Client: The target is a HepT-like domain-containing protein from Eubacteriales, possibly just one domain of it: MNKSEYIALKARIEYELRNIDLIEKALEKEGLFPKPVSSRISGLDIDSDIARRAIGSYLHDYYSAVEKIASHVCRATGEGMPKGDDWHHQLIFNMTLELNGLRPRLFSIELLNLLNEFRGFRHVFRNVYGINIDSKKEIALLRKLFKTSKLLRRDIAAFLSIMDEALL

The starting binder is an antibody Fv: VH: EVQLVESGGGLVQPGGSLRLSCAASGFTSSLRGIHWVRQAPGKGLEWVGWIRFSDGKADYADSVKGRFTISADTSKNTAYLQMNSLRAEDTAVYYCARREPFLAYWGQGTLVTVSS VL: DIQMTQSPSSLSASVGDRVTITCRASQDISFSLAWYQQKPGKAPKLLIYSASLLQSGVPSRFSGSGSGTDFTLTISSLQPEDFATYYCQQNYYIPITFGQGTKVEIK

This is the structural model for those sequences.
Amino acid sequence: MNKSEYIALKARIEYELRNIDLIEKALEKEGLFPKPVSSRISGLDIDSDIARRAIGSYLHDYYSAVEKIASHVCRATGEGMPKGDDWHHQLIFNMTLELNGLRPRLFSIELLNLLNEFRGFRHVFRNVYGINIDSKKEIALLRKLFKTSKLLRRDIAAFLSIMDEALL
Amino acid sequence: EVQLVESGGGLVQPGGSLRLSCAASGFTSSLRGIHWVRQAPGKGLEWVGWIRFSDGKADYADSVKGRFTISADTSKNTAYLQMNSLRAEDTAVYYCARREPFLAYWGQGTLVTVSS
Amino acid sequence: DIQMTQSPSSLSASVGDRVTITCRASQDISFSLAWYQQKPGKAPKLLIYSASLLQSGVPSRFSGSGSGTDFTLTISSLQPEDFATYYCQQNYYIPITFGQGTKVEIK
């Protein structure tokens, strides 16, 4: 990866981090971030049909932004996207590996463990009718969101620091 | 246990030269590079430049480019700041620092005074 | 070069007060912003990195927020040991640049 390719990768990573920031701000406005202390979203009970769909959509988009970061790194390094039915898991797992001569790790093991919970929810969210979204699962993930975001930003900062020093 | 120690500061006349050293110790990982930051008396912080240890690449602030040279001896975990054509405005405490991922480790600083 | 402008340049506050310091970048620096504390005769100490991440060993009363061009350092309950000058710093662009500093005095 040359300097120009890295500058583009860095910009794509930063773009997704801004999308995550927007999701966090939207949840904060509703009293659901950094802690889900509100029993309501936009005046609706947190377990209502509309609230479950809204929270589910935020959690879905959160994980999707994280997965896009991993995809950008995977493509920019030339390691190629994983294939097969398990490719989502393989993608984020591979980001815990340091690949000698290619890149440092992107994610810590601690972050991976939390991301697997969000990935599992997104899989279910995509595959059930919205009326069947589990409010208890959503609340459990909201309670983990702040820690997940702190680890994500820490790990990405460490990755970018090493890449900056190597390529810029 | 991690330490950065600057040395070589002192009093020098305008137009003179001085060489600073930054010795690093206690790091468990390879040292990738060293930053130099200065602070004039009663003033804020100003980045001076840095060196990458892997290939010796250095970048400088415009205020010192052409007058200052940063080098390293990786076998000693030491960076050097060679200051030539010194001016009164170069009077400052000079710090070395390590980025991880921001400047988390700083030396104690060494004072350079440029005065007639 | 990216200019970093802090506000206020100085302030006085009492122990227990909530203190807010702002930092504005002349261009978009994304999240690449750090906050440092410096006491007289000492080297700067990193408090916050990447806009909002607390450095190891820094008390939780310190927090940071913002992205793009506008950033904030908050001390939720000022302590006597927080008397110092605070600097913001960007490292998105070379050269690395610092704000002019904010002096916090305890009344």

Where do they meet?

Consultant: On a mostly helical surface comprising target residues K10 to D21 and K150 to L168. Numbering runs sequentially along each chain, not by an antibody scheme. All structures and binding outcomes here are computed, not measured.

Client: After light-chain D28V, does the binder bind more or less avidly?

Consultant: Far less avidly, the prediction suggests. Light-chain D28 in CDR-L1 forms a salt bridge with target R18, and with valine no reliable binding arrangement emerges. Losing the negative charge probably matters.

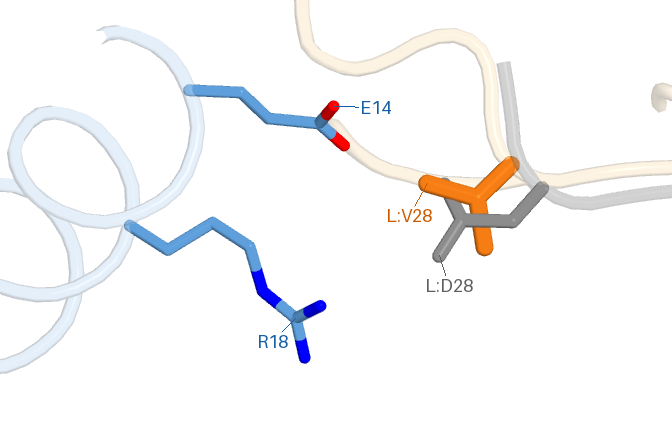
Light-chain D28V near target E14 and R18, with the old side chain gray, the new one orange and target residues blue. The close-ups each come from a single predicted structure, whose polar contacts are dashed; the discussion ignores those that don't recur across predictions.

Client: Compared with the baseline, still the starting design, does light-chain Y49F improve binding?

Consultant: No, predicted binding declines sharply. This framework tyrosine only grazes target R154 and A157, yet removing its hydroxyl leaves the docking uncertain. Such faint contacts don't explain the loss.

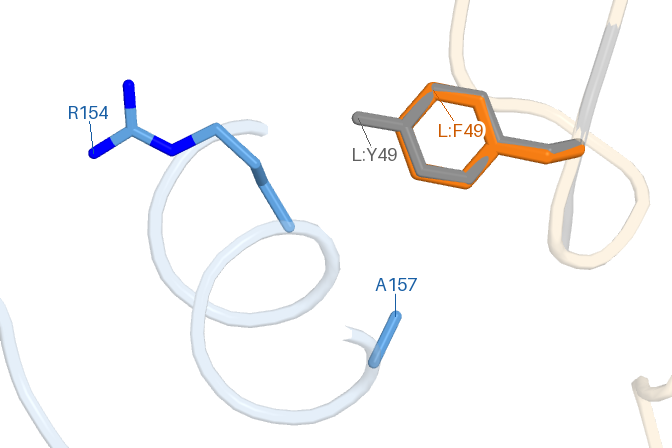
Light-chain Y49F, laid onto the earlier design's pose, beside target R154 and A157.

Client: If the baseline acquires heavy-chain R99H, which way does binding move?

Consultant: Steeply downward, in the model. Heavy-chain R99 in CDR-H3 makes a salt bridge with target D164, while the histidine variant has no dependable placement. Histidine is shorter and mostly neutral, so it likely cannot sustain that pairing.

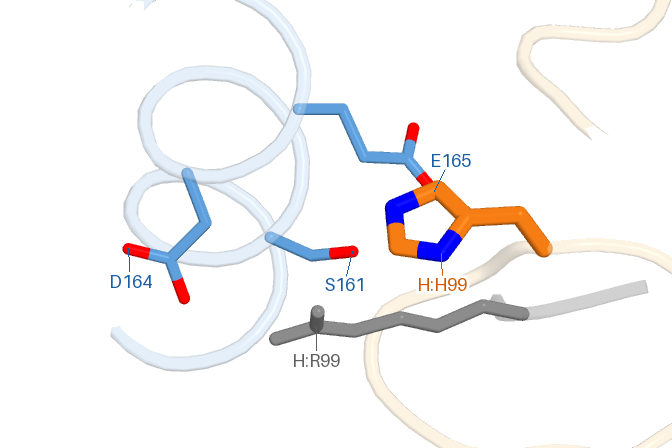
Heavy-chain R99H, laid onto the earlier design's pose, with target S161, D164 and E165.

Client: Does light-chain S52Y disrupt association?

Consultant: Yes, severe disruption is predicted. Light-chain S52 in CDR-L2 hydrogen-bonds to target K150 through its own backbone, and with tyrosine the complex is poorly defined. Tyrosine has the same backbone, so its bulk may be the problem.

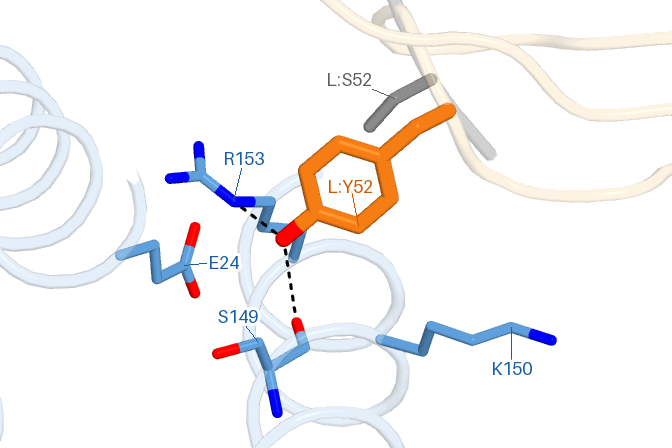
Light-chain S52Y among target E24, S149, K150 and R153.

Client: Does heavy-chain R99I strengthen the binder's hold?

Consultant: No, computed binding gets much weaker. The salt bridge to target D164 gives way to an uncertain fit. A branched hydrocarbon has nothing to offer a carboxylate, which plausibly accounts for it.

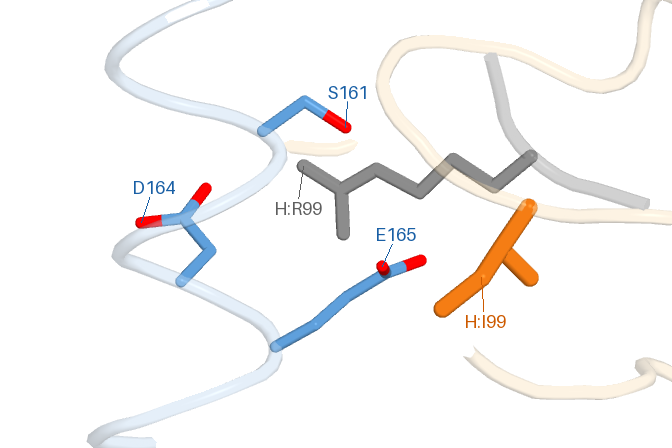
Heavy-chain R99I, laid onto the earlier design's pose, near target S161, D164 and E165.

Client: Is light-chain S30V an improvement or a regression?

Consultant: A large predicted regression. Light-chain S30 in CDR-L1 rests against target E14 and hydrogen-bonds to it, whereas the valine variant finds no convincing position. Replacing a small hydroxyl with a greasy branch probably suits that acidic neighbor poorly.

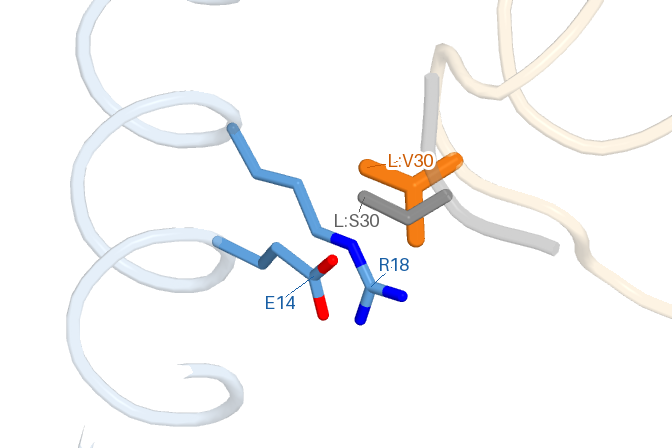
Light-chain S30V beside target E14 and R18.

Client: With heavy-chain R99P, is binding more or less avid?

Consultant: Much less avid, by prediction. The target D164 partner is gone again, and no trustworthy complex forms in the model. Proline may also constrain the loop, but the missing charged side chain is what this shares with histidine and isoleucine.

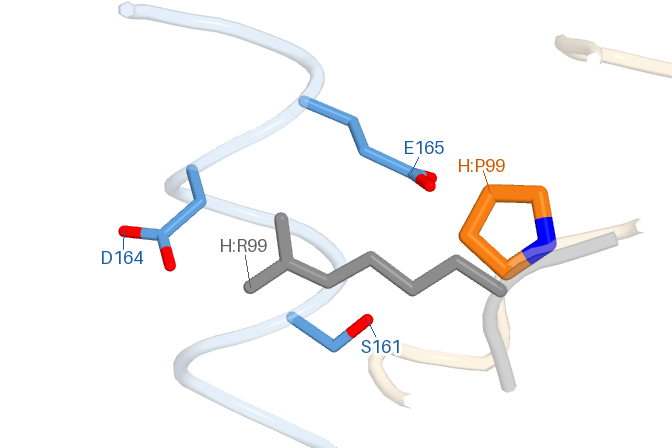
Heavy-chain R99P, laid onto the earlier design's pose, alongside target S161, D164 and E165.

Client: Does light-chain Q55E bind better than the baseline?

Consultant: Yes, predicted binding improves, and this becomes the baseline. Neither glutamine nor glutamate at this CDR-L2 position touches the target consistently, so contacts don't explain it. The added negative charge might complement the basic stretch around target K150, R153 and R154 from a distance.

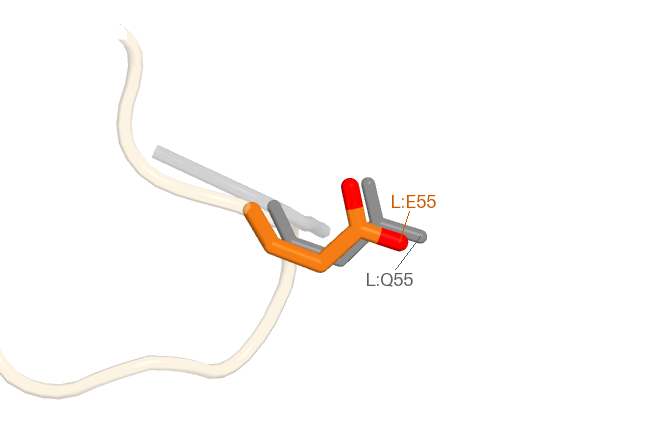
Light-chain Q55E, with no target residue close enough to draw.

Client: Suppose that baseline acquires heavy-chain R99K. Where does binding go?

Consultant: Downward, the model indicates. Lysine keeps the charge but loses the salt bridge to target D164, and only brushes target E165. Heavy-chain R52 also loses its hydrogen bond to the backbone of target A166. All the replacements tried here suggest a need for arginine's reach and broad guanidinium group, beyond charge alone.

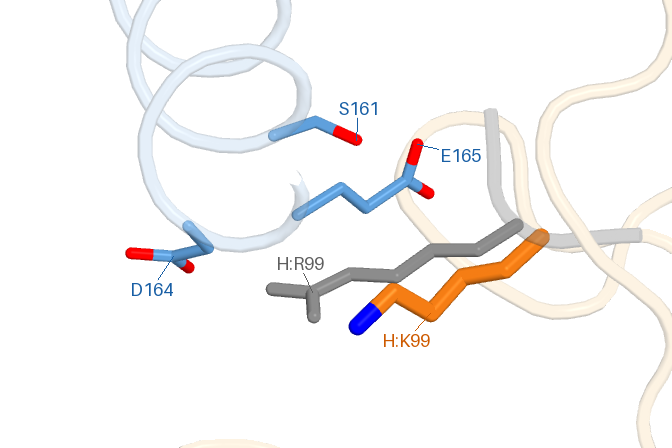
Heavy-chain R99K with target S161, D164 and E165.

Client: Does light-chain N91D disrupt association?

Consultant: Yes, modelled association weakens. This CDR-L3 position makes no lasting target contact as either residue, so the cause is unclear. Evidently an extra negative charge is not favored everywhere on the light chain.

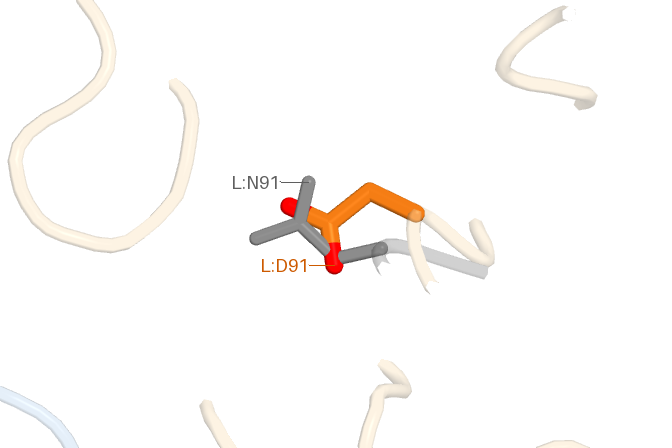
Light-chain N91D, with no target residue near enough to show.

Client: Does light-chain P95R strengthen the hold?

Consultant: Yes, it is expected to strengthen binding, and it joins light-chain Q55E in the baseline. Neither proline nor arginine steadily engages the target, but neighboring light-chain I94 now settles against target L168. Removing proline may let CDR-L3 adjust to make that hydrophobic contact.

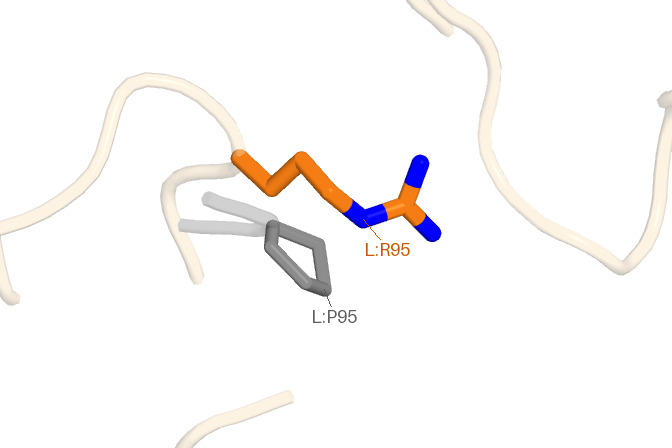
Light-chain P95R, with no target residue within drawing range.

Client: Is light-chain L33F an improvement or a regression over that baseline?

Consultant: A computed improvement, so it is carried forward too. This CDR-L1 position has no persistent target contact before or after. Elsewhere, heavy-chain R99 gains packing against target S161, while light-chain F31 loses its contact with target R18. The larger ring may shift the loops from within, though that is inference.

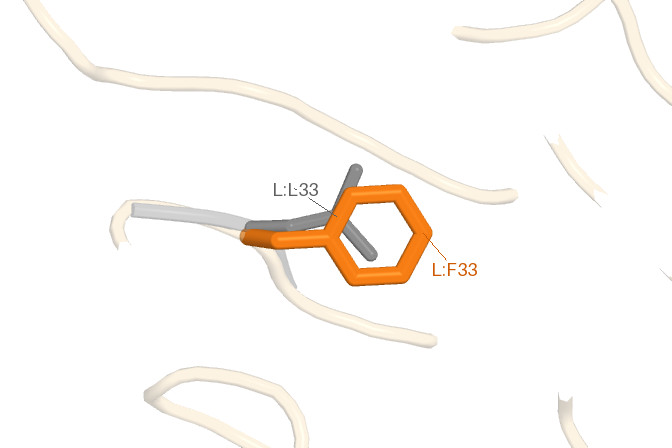
Light-chain L33F, with no target residue close enough to appear.

Client: After heavy-chain P101Y, is binding more or less avid?

Consultant: Less avid, according to the prediction. Proline and tyrosine at this CDR-H3 position both lie against target A157. Light-chain F31 regains target R18 and light-chain I94 picks up target D164, but light-chain Y92 stops packing against target E14. Perhaps the compact, rigid proline seats the loop better on the helix.

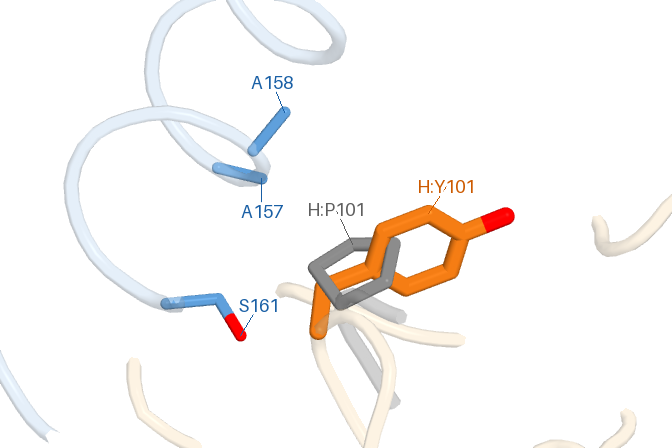
Heavy-chain P101Y beside target A157, A158 and S161.

Client: Does light-chain I94L improve on the baseline?

Consultant: No, modelled binding declines. Isoleucine in CDR-L3 contacts target E165 and L168, and leucine keeps those and adds target D164. However, heavy-chain R32 loses its packing against target I162, and heavy-chain R52 its bond to the target A166 backbone. The different branching may nudge the heavy chain out of position, so an added contact need not help.

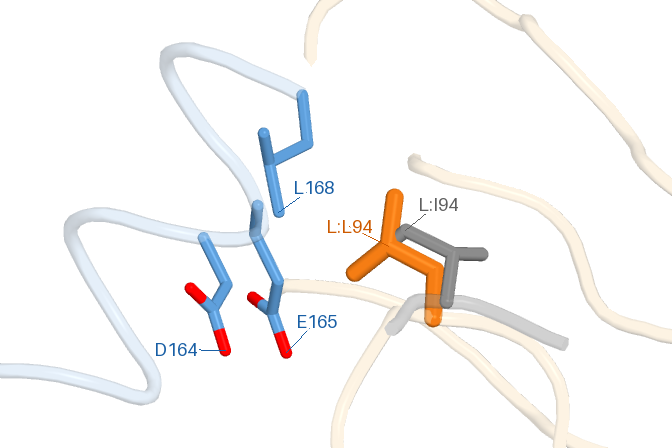
Light-chain I94L with target D164, E165 and L168.

Client: If the baseline takes on heavy-chain R52L, which direction does binding move?

Consultant: Probably nowhere; the prediction stays about flat, and the baseline keeps arginine. In CDR-H2, arginine hydrogen-bonds to the backbone of target E165 and A166, whereas leucine simply leans on E165. Heavy-chain K57 gains a bond to that E165 backbone, heavy-chain R32 packs against E165, and light-chain I94 reaches target D164, while heavy-chain R99 loses its packing on target S161. These exchanges may cancel out. They also suggest that losing the A166 bond does not by itself explain the earlier declines.

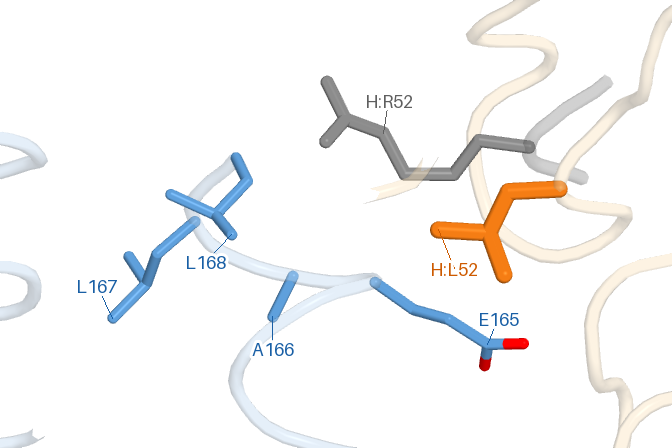
Heavy-chain R52L near target E165, A166, L167 and L168.

Client: Which design comes out best overall?

Consultant: The one carrying light-chain Q55E, P95R and L33F, which is predicted to bind far better than the start, with a confidently modelled interface: VH: EVQLVESGGGLVQPGGSLRLSCAASGFTSSLRGIHWVRQAPGKGLEWVGWIRFSDGKADYADSVKGRFTISADTSKNTAYLQMNSLRAEDTAVYYCARREPFLAYWGQGTLVTVSS VL: DIQMTQSPSSLSASVGDRVTITCRASQDISFSFAWYQQKPGKAPKLLIYSASLLESGVPSRFSGSGSGTDFTLTISSLQPEDFATYYCQQNYYIRITFGQGTKVEIK

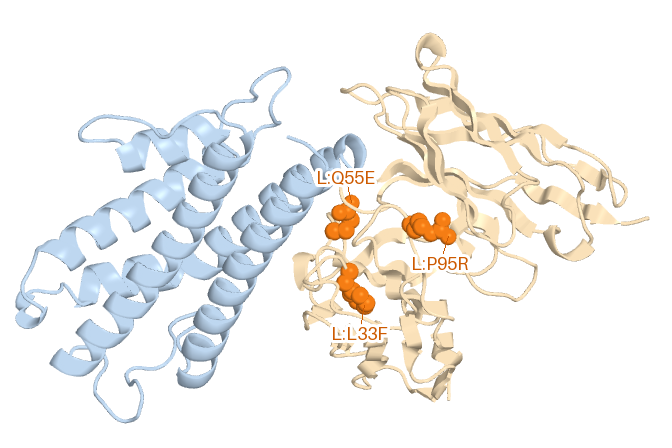
The whole final complex, with the target pale blue, the binder pale orange and side chains that differ from the start as orange spheres.

Client: What does this target want from a binder?

Consultant: The predictions favor arginines facing its acidic patch: heavy-chain R99 at target D164 and S161, and heavy-chain R32 at target E165 and I162. Heavy-chain K57 and R52 bond to the backbone near the target's end, although leucine serves about as well at heavy-chain 52. Compact nonpolar side chains suit target A157 and L168, supplied by heavy-chain P101 and light-chain I94.

On the light chain, Y49 covers target R154, L53 lies across target K150, R153 and R154, F31 meets target L17 and D21, and Y92 both packs and hydrogen-bonds at target K10 and E14. The predictions also favor small, polar serines at light-chain 30 and 52 and aspartate at light-chain 28, though its salt bridge is not evident in the final model.

They argue against replacing heavy-chain R99, trading light-chain polar groups at 28, 30 or 49 for nonpolar ones, adding bulk at light-chain 52 or heavy-chain 101, and placing aspartate at light-chain 91 or leucine at light-chain 94. Every predicted gain comes from a position without steady target contact, so the favored approach is to preserve the contacting side chains and tune the residues around them.